# Fitting a nanobody to a rhodanese domain

Our target is a rhodanese domain-containing protein from unclassified Gammaproteobacteria. The site spans several helices and nearby loops, mixing hydrophobic side chains with histidines and charged groups.

Here is the target: MIEKTVLEISEILKDESITPFILDVREKWEYDICHIENSVHIPMGQITERKDELNHNDMIIVVCHHGIRSRMVAKYLVSNGFTNIINLGGGVDAWSNEIDSSMTKYV

And here is our starting binder, a 124-residue nanobody: EVQLVESGGGVVQPGGSLRLSCAASGFTFSSLVLYWYRQAAGIERELIASISPSGSTFYVDSVKGRFTISRDNSENTMYLQMNSLRAEDTGLYYCTAEDLGVDSSSSGGEPFYWGQGTLVTVSS

Folding the sequences together gives this model.
Amino acid sequence: MIEKTVLEISEILKDESITPFILDVREKWEYDICHIENSVHIPMGQITERKDELNHNDMIIVVCHHGIRSRMVAKYLVSNGFTNIINLGGGVDAWSNEIDSSMTKYV
Amino acid sequence: EVQLVESGGGVVQPGGSLRLSCAASGFTFSSLVLYWYRQAAGIERELIASISPSGSTFYVDSVKGRFTISRDNSENTMYLQMNSLRAEDTGLYYCTAEDLGVDSSSSGGEPFYWGQGTLVTVSS
């Protein structure tokens, strides 16, 4: 799996020829406060039983608050046959600070 | 002012069990995502288990089914129950925390708060 910064991911999202799947693995309350537009929510604890909802060949960008939980999920998905997994370095926190300052923050 | 303190490490035979504890002070414990990392000699620290504020858990494949992470919010303590221990489980085990109540740009995707570690030796 590959780590990418929020800036790198924001550039990917601008490219209309690419349709990345944004997977948010945070708790429901975290997702309800704010999330990256068009992201799909599967809490980390549900990933192992719900991974078949994901397409193994999609570009999947895994997201959490600081990039730690999502890295653990990203490594799991790669070991389970997913071929194009990206972890968002710095998570939604970095995204809200560097890409979209209008997002509601936890604090 | 904040502190994470691990305990429960020791020497154990292969196939044996240990229970590690991590006492947290100075935090709002219920806002923490808690982690266990381990570090074998000559190897980078490895994240092996996590537990969310809601109690959801996740494990790397090498420990899944053998290790159980848990938390007791009334005691501000996290645990790692390690069963069926193997020689490759030998290492320094760290308790770490990510405080979801703090807005910060973490670099490198590492937790901000670390204990000093507790040593586990699995020796035949």
């Amino acid at each position: 799996m590959i780590e990418k910064t929020v800036l790198e991911i924001s550039e990917i999202l601008k490219d209309e020829s690419i349709t990345p799947f944004i997977l948010d693995v945070r708790e429901k309350w975290e997702y309800d406060i704010c999330h990256i537009e068009n992201s799909v929510h599967i809490p980390m604890g549900q990933i192992t039983e719900r991974k078949d909802e994901l397409n193994h060949n999609d570009m999947i960008i895994v997201v959490c608050h600081h990039g730690i939980r999502s890295r653990m999920v990203a490594k799991y998905l790669v070991s389970n046959g997913f071929t194009n997994i990206i972890n968002l370095g710095g998570g939604v926190d970095a995204w809200s600070n560097e890409i979209d300052s209008s997002m509601t923050k936890y604090v | 002012e904040v502190q994470l303190v691990e305990s429960g490490g020791g020497v154990v035979q292969p196939g044996g069990s240990l229970r590690l504890s991590c006492a947290a002070s100075g935090f709002t414990f219920s806002s923490l995502v808690l982690y266990w990392y381990r570090q074998a000699a000559g190897i980078e620290r490895e994240l092996i288990a996590s537990i969310s504020p809601s109690g959801s858990t996740f494990y790397v494949d090498s420990v899944k089914g053998r290790f159980t992470i848990s938390r007791d919010n009334s005691e501000n303590t996290m645990y790692l129950q390690m069963n069926s221990l193997r020689a490759e489980d030998t290492g320094l085990y760290y308790c770490t925390a990510e405080d979801l109540g703090v807005d910060s740009s973490s670099s490198g995707g590492e937790p901000f708060y670390w204990g000093q570690g507790t040593l586990v030796t699995v020796s035949s």

Numbering runs sequentially along each chain, with no antibody scheme. However plausible they seem, all the structures and binding effects are computed predictions, not measurements. We compare each mutant with the parent sequence, meaning the best design so far.

## CDR2 and the long CDR3 loop

We begin with S54Y, at a CDR2 serine that hydrogen-bonds to the target's E27. If this swap is introduced, the predicted verdict is severe impairment of binding. No reliable pose emerges, perhaps because a tyrosine ring cannot fit where a small hydroxyl meets the carboxylate.

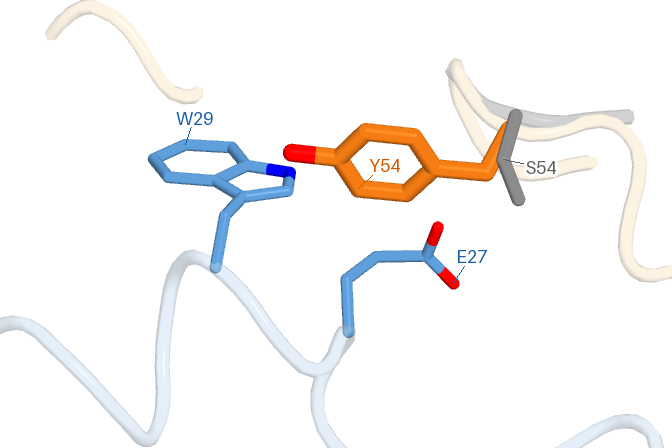
S54Y laid onto the parent's pose, with the old side chain gray, the new one orange, and target residues E27 and W29 blue. Each close-up shows one of several predicted models, with close polar atoms joined by dashes; only those that persist from model to model count as bonds in the text.

Next comes V102A/S104A in CDR3, where V102 grazes target H66 and the backbone of S104 hydrogen-bonds to target D93. Computationally, this mutant binds less favorably than the parent sequence. A104 keeps the backbone bond and A102 makes only glancing contacts, while binder L100 loses target W29. Trimming these side chains may change how the loop sits.

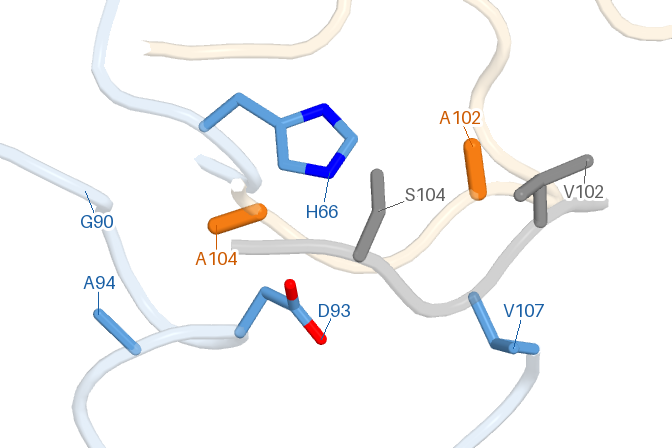
V102A/S104A with target residues including H66, D93 and V107.

P111A replaces a CDR3 proline that rests against target I68. The mutant shows greatly reduced predicted binding and has no dependable pose. The proline ring probably supplies both hydrophobic contact and a constraint on loop shape.

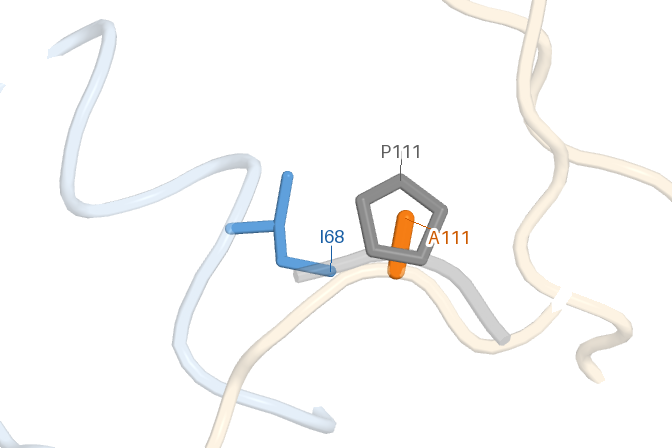
P111A beside target I68.

Now take S54T/D103S. Binder S54 bonds to target E27, while D103 in CDR3 lies near another negative charge, target D93. Relative to the parent sequence, predicted binding improves greatly, and we carry both swaps forward. T54 keeps the E27 hydrogen bond, although binder S52 loses its own, and S103 bonds to target D93 and N97. Trading repulsion for hydrogen bonding is the likely explanation, but neither swap is tested alone.

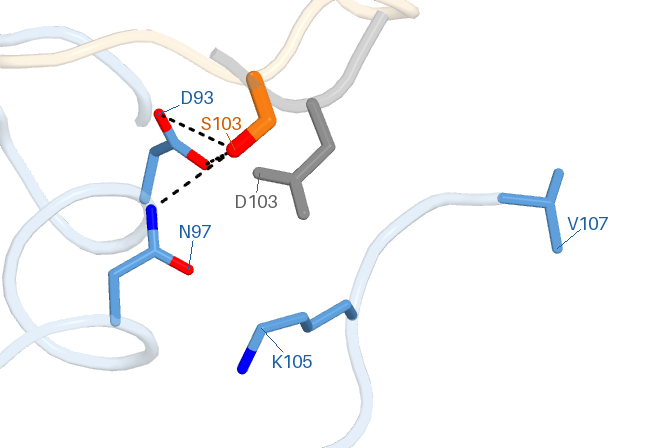
D103S with target D93, N97, K105 and V107.

## Around the target's R69 and histidine loop

V33Q/E98I changes a CDR1 valine lying against target R69 and a CDR3 glutamate that hydrogen-bonds to target H66 and contacts I68. With both introduced, we expect a heavy loss of binding. The model cannot place this mutant with confidence. Isoleucine cannot make glutamate's side-chain hydrogen bond, though either swap could be responsible.

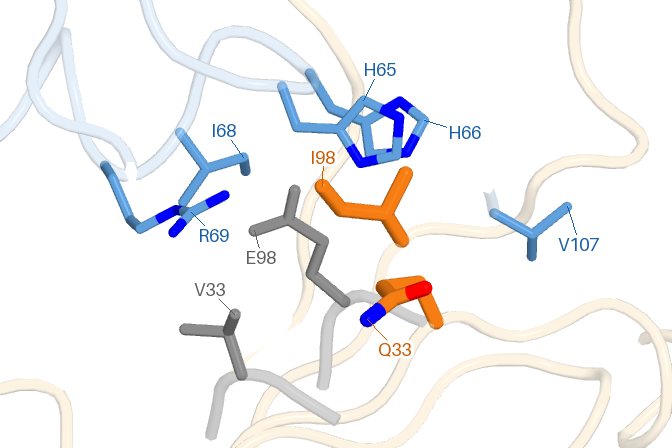
V33Q/E98I with target residues including H66, I68 and R69.

V33W/F58W enlarges that same valine beside target R69, along with F58 in CDR2, which nestles among target M44, I47, M72 and Y76. In the computation, this binder compares very unfavorably with the parent sequence. No convincing complex forms, possibly because one or both tryptophans crowd the interface.

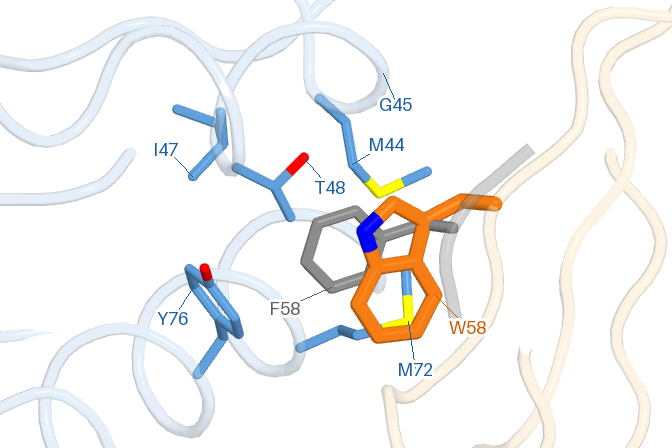
F58W with target residues including M44, I47, M72 and Y76.

What about L100F? This CDR3 leucine sits against target W29, H65 and Y106. The mutant shows reduced predicted binding. Phenylalanine keeps those partners, adds target E30, R69 and V107, and makes a backbone hydrogen bond to H65. However, binder S103 loses its bonds to target D93 and N97, so accommodating the ring may cost more along the loop than it gains locally.

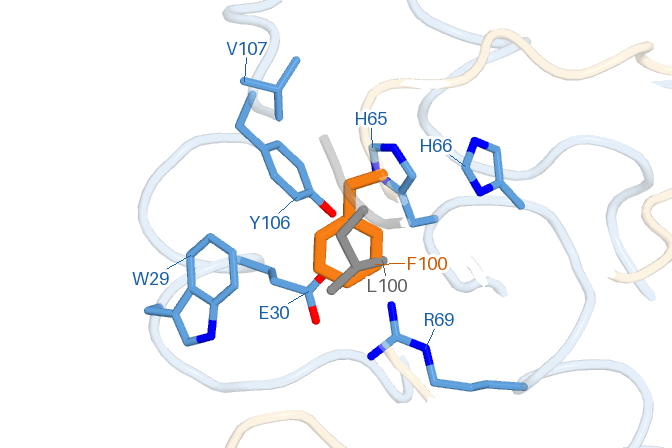
L100F with target residues including W29, H65, R69 and Y106.

S50Y/L100Q replaces the same leucine together with a CDR2 serine that brushes target M44 and M72. Against the parent sequence, modelled binding deteriorates sharply, and the pose is uncertain. Glutamine may suit leucine's aromatic neighbors poorly, or tyrosine may need too much room.

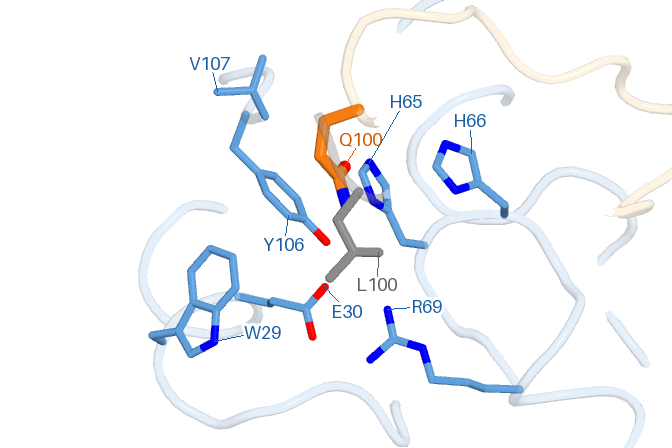
L100Q with target residues including W29, H65 and Y106.

## The acidic flanks at E27 and D93

P53T alters a CDR2 proline with no consistent target contact. If we make this swap, the predicted verdict is improvement, and T53 joins T54 and S103 in the parent sequence. The threonine only skims target W29, and binder S103 loses its bond to target N97, so the contacts do not explain the gain.

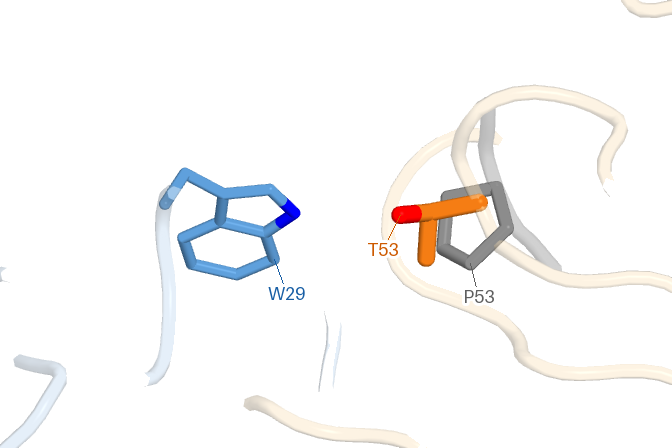
P53T beside target W29.

In S103F/E110S, the serine being replaced hydrogen-bonds to target D93, and the CDR3 glutamate lightly touches target I68 and R71. Computationally, the mutant binds far less favorably than the parent sequence, with no trustworthy pose. Losing the hydroxyl that meets D93 is a plausible cause, though E110S may contribute.

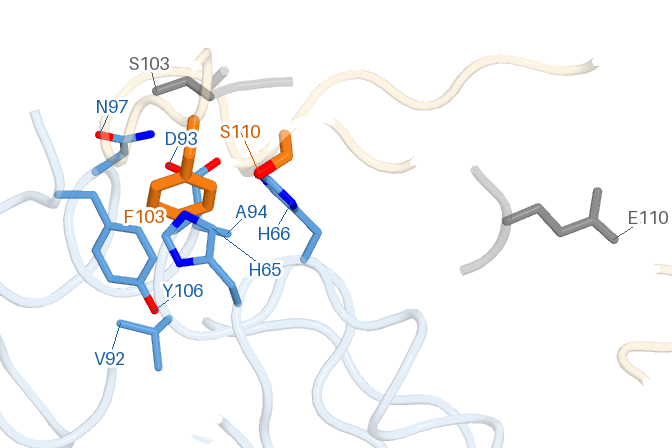
S103F/E110S laid onto the parent's pose, with target residues including H66, D93 and N97.

V33Y/S106N changes the valine against target R69 and a CDR3 serine bonded to the backbone of target H66. This mutant shows much weaker predicted binding. Y33 still meets R69, but N106 has no lasting contact and binder T54 loses its bond to target E27. A new backbone bond between binder G109 and H66 apparently cannot compensate.

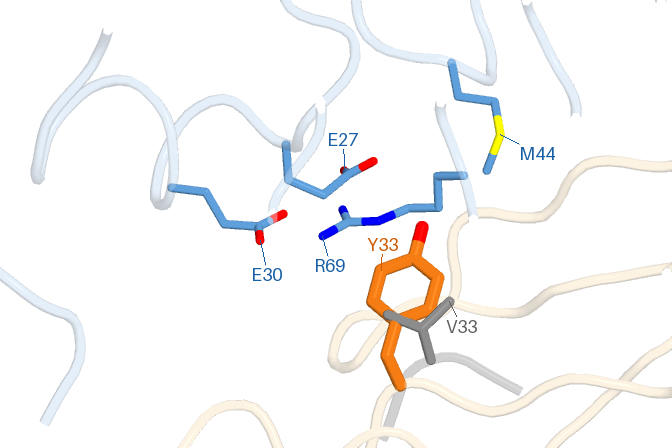
V33Y with target E27, E30, M44 and R69.

With S103Y, we change only the serine that bonds to target D93. Relative to the parent sequence, predicted binding falls steeply, and no clear pose results. Tyrosine also has a hydroxyl, but carries it on a long, rigid ring, which suggests that size matters here.

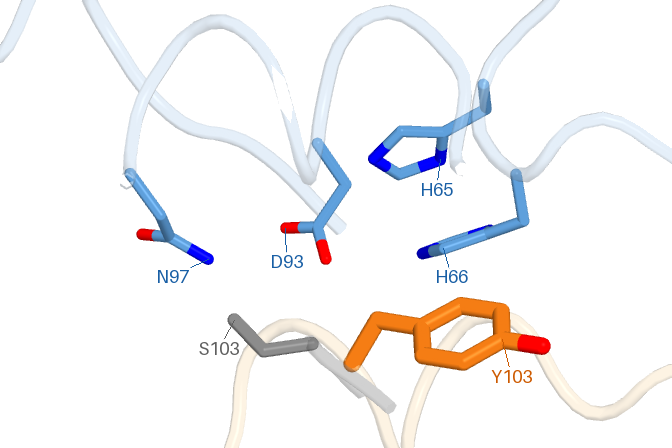
S103Y with target H65, H66, D93 and N97.

## The start of CDR3

L100E puts a charge in place of the leucine touching target W29, H65 and Y106. Introduce it, and the computed verdict is severe impairment. E100 finds no stable partner, and the backbone bonds from binder V102 to target H66 and binder G108 to target R71 disappear. Leucine's hydrophobic contact probably helps seat the whole loop.

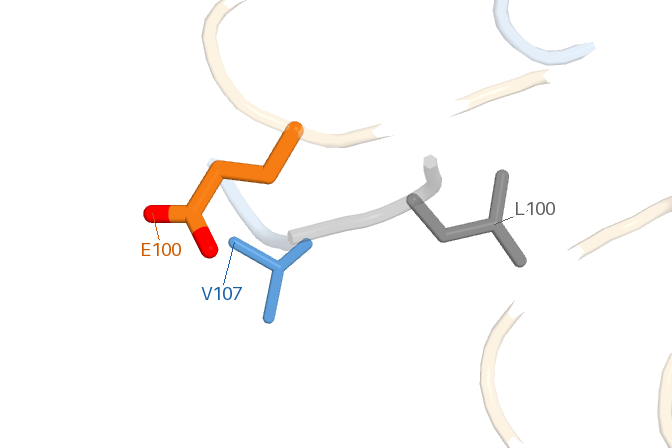
L100E near target V107, with the parent laid onto the new pose.

Next door, D99A removes an aspartate that only brushes target H66. The modelled binder compares unfavorably with the parent sequence. Alanine makes the same light contact, so the interface offers no obvious explanation.

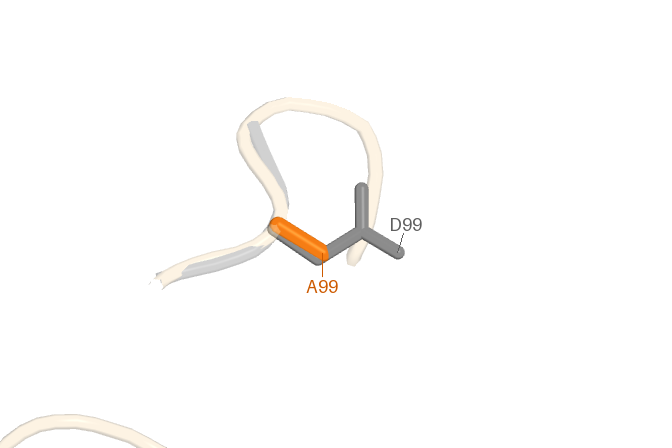
D99A, with no target residue close enough to be drawn.

## The face around M72 and its neighbors

F58I/S104K replaces the ring lying among target M44, I47, M72 and Y76, plus a serine that now just grazes target D93. The mutant shows greatly reduced predicted binding. I58 keeps only M72 and Y76, while K104 skims target H66. The pose shifts, creating contacts with target M44, G45 and M72 elsewhere, but binder Y35 loses its packing with target R69, and S52 and T54 lose their hold on target E27. Isoleucine may underfill the patch, although we cannot separate its effect from lysine's.

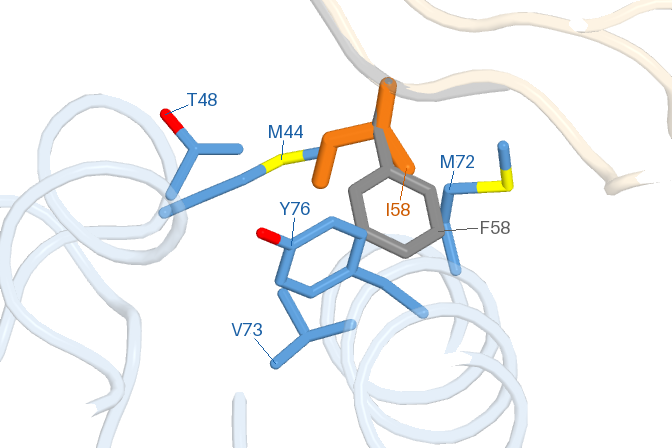
F58I with target residues including M44, M72 and Y76, the parent laid onto the new pose.

Y35Q removes a CDR1 ring that leans on target I68 and R69. Compared with the parent sequence, predicted binding deteriorates. Q35 meets target M72 instead, and although CDR3 picks up contacts with target H66, I68 and N97, binder G108 loses its bond to target R71. Glutamine probably cannot replace the ring's broad surface.

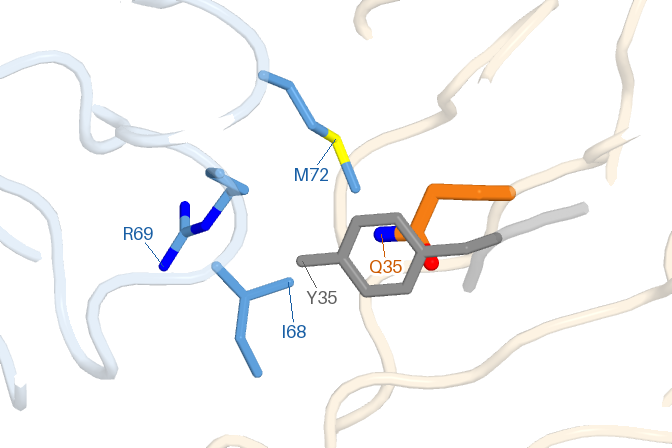
Y35Q with target I68, R69 and M72.

T57Y/F58I changes a CDR2 threonine in slight contact with target G45, along with the phenylalanine on the M72 patch. If both go in, we expect badly impaired binding. The pose is unresolved. Both mutants containing F58I fare poorly, which hints that the ring matters without isolating it.

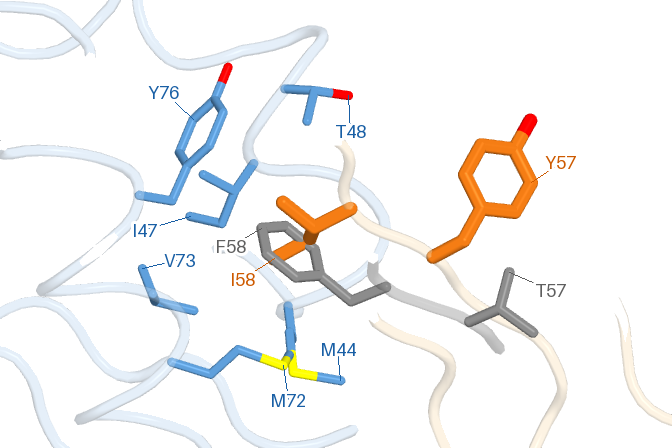
T57Y/F58I with target residues including M44, I47, M72 and Y76.

S52R replaces a CDR2 serine tucked against target E27. Computationally, this binder performs far worse than the parent sequence. It adopts a different pose, with R52 hydrogen-bonding to target H65 and the backbone of V107. Despite its complementary charge, arginine is probably too long for the space beside E27.

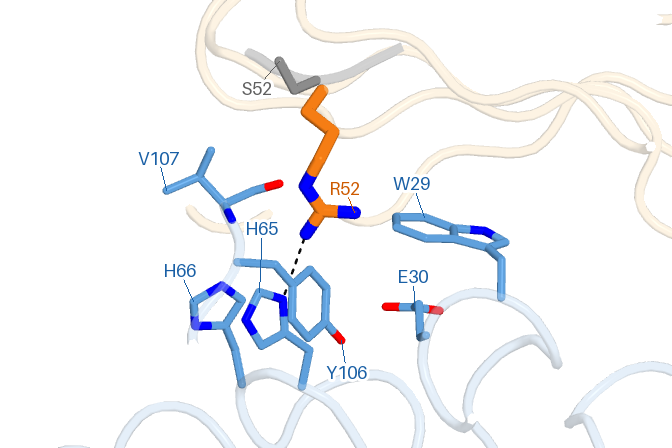
S52R with target residues including H65 and V107, the parent laid onto the new pose.

Y35W/L100I alters the tyrosine against target I68 and R69 and the leucine against target W29, H65 and Y106. The mutant shows a large drop in predicted binding. W35 keeps tyrosine's partners and adds target M72, and binder F112 reaches I68. But I100 retains only W29, and binder G108 loses its bond to target R71. Isoleucine's branching or tryptophan's bulk could be unsettling CDR3.

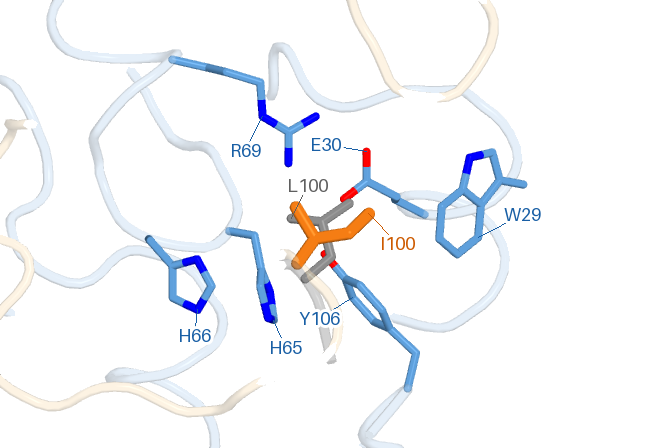
L100I with target residues including W29, H65 and Y106.

## The whole interface

The best design in this series carries P53T/S54T/D103S and is predicted to bind far better than the start, with a confidently modelled interface.

Here is its sequence: EVQLVESGGGVVQPGGSLRLSCAASGFTFSSLVLYWYRQAAGIERELIASISTTGSTFYVDSVKGRFTISRDNSENTMYLQMNSLRAEDTGLYYCTAEDLGVSSSSSGGEPFYWGQGTLVTVSS

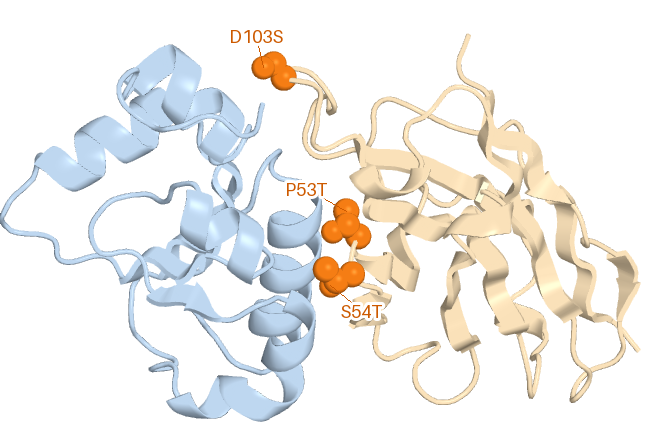
The final complex, with the target pale blue, the binder pale orange, and the P53T/S54T/D103S side chains as orange spheres.

So what does this target want? The predictions favor hydrophobic side chains of matching shape: binder F58 on the target's M44, I47, M72 and Y76, with framework L47 also against M72. They favor binder V33, Y35 and P111 around target I68 and R69, and leucine at 100 against target W29, H65 and Y106.

Around that packing, they favor small, neutral hydroxyl groups facing the target's acids: binder S52 and T54 at E27, and S103 at D93, with threonine preferred to proline at 53. They also favor keeping the hydrogen bonds from binder E98, S106 and the V102 backbone to target H66, and from the G108 backbone to target R71.

Finally, they argue against bulky side chains at binder positions 52, 54 and 103, against negative charge at 100 or beside target D93, and against extra packing that comes at the expense of CDR3's hydrogen bonds.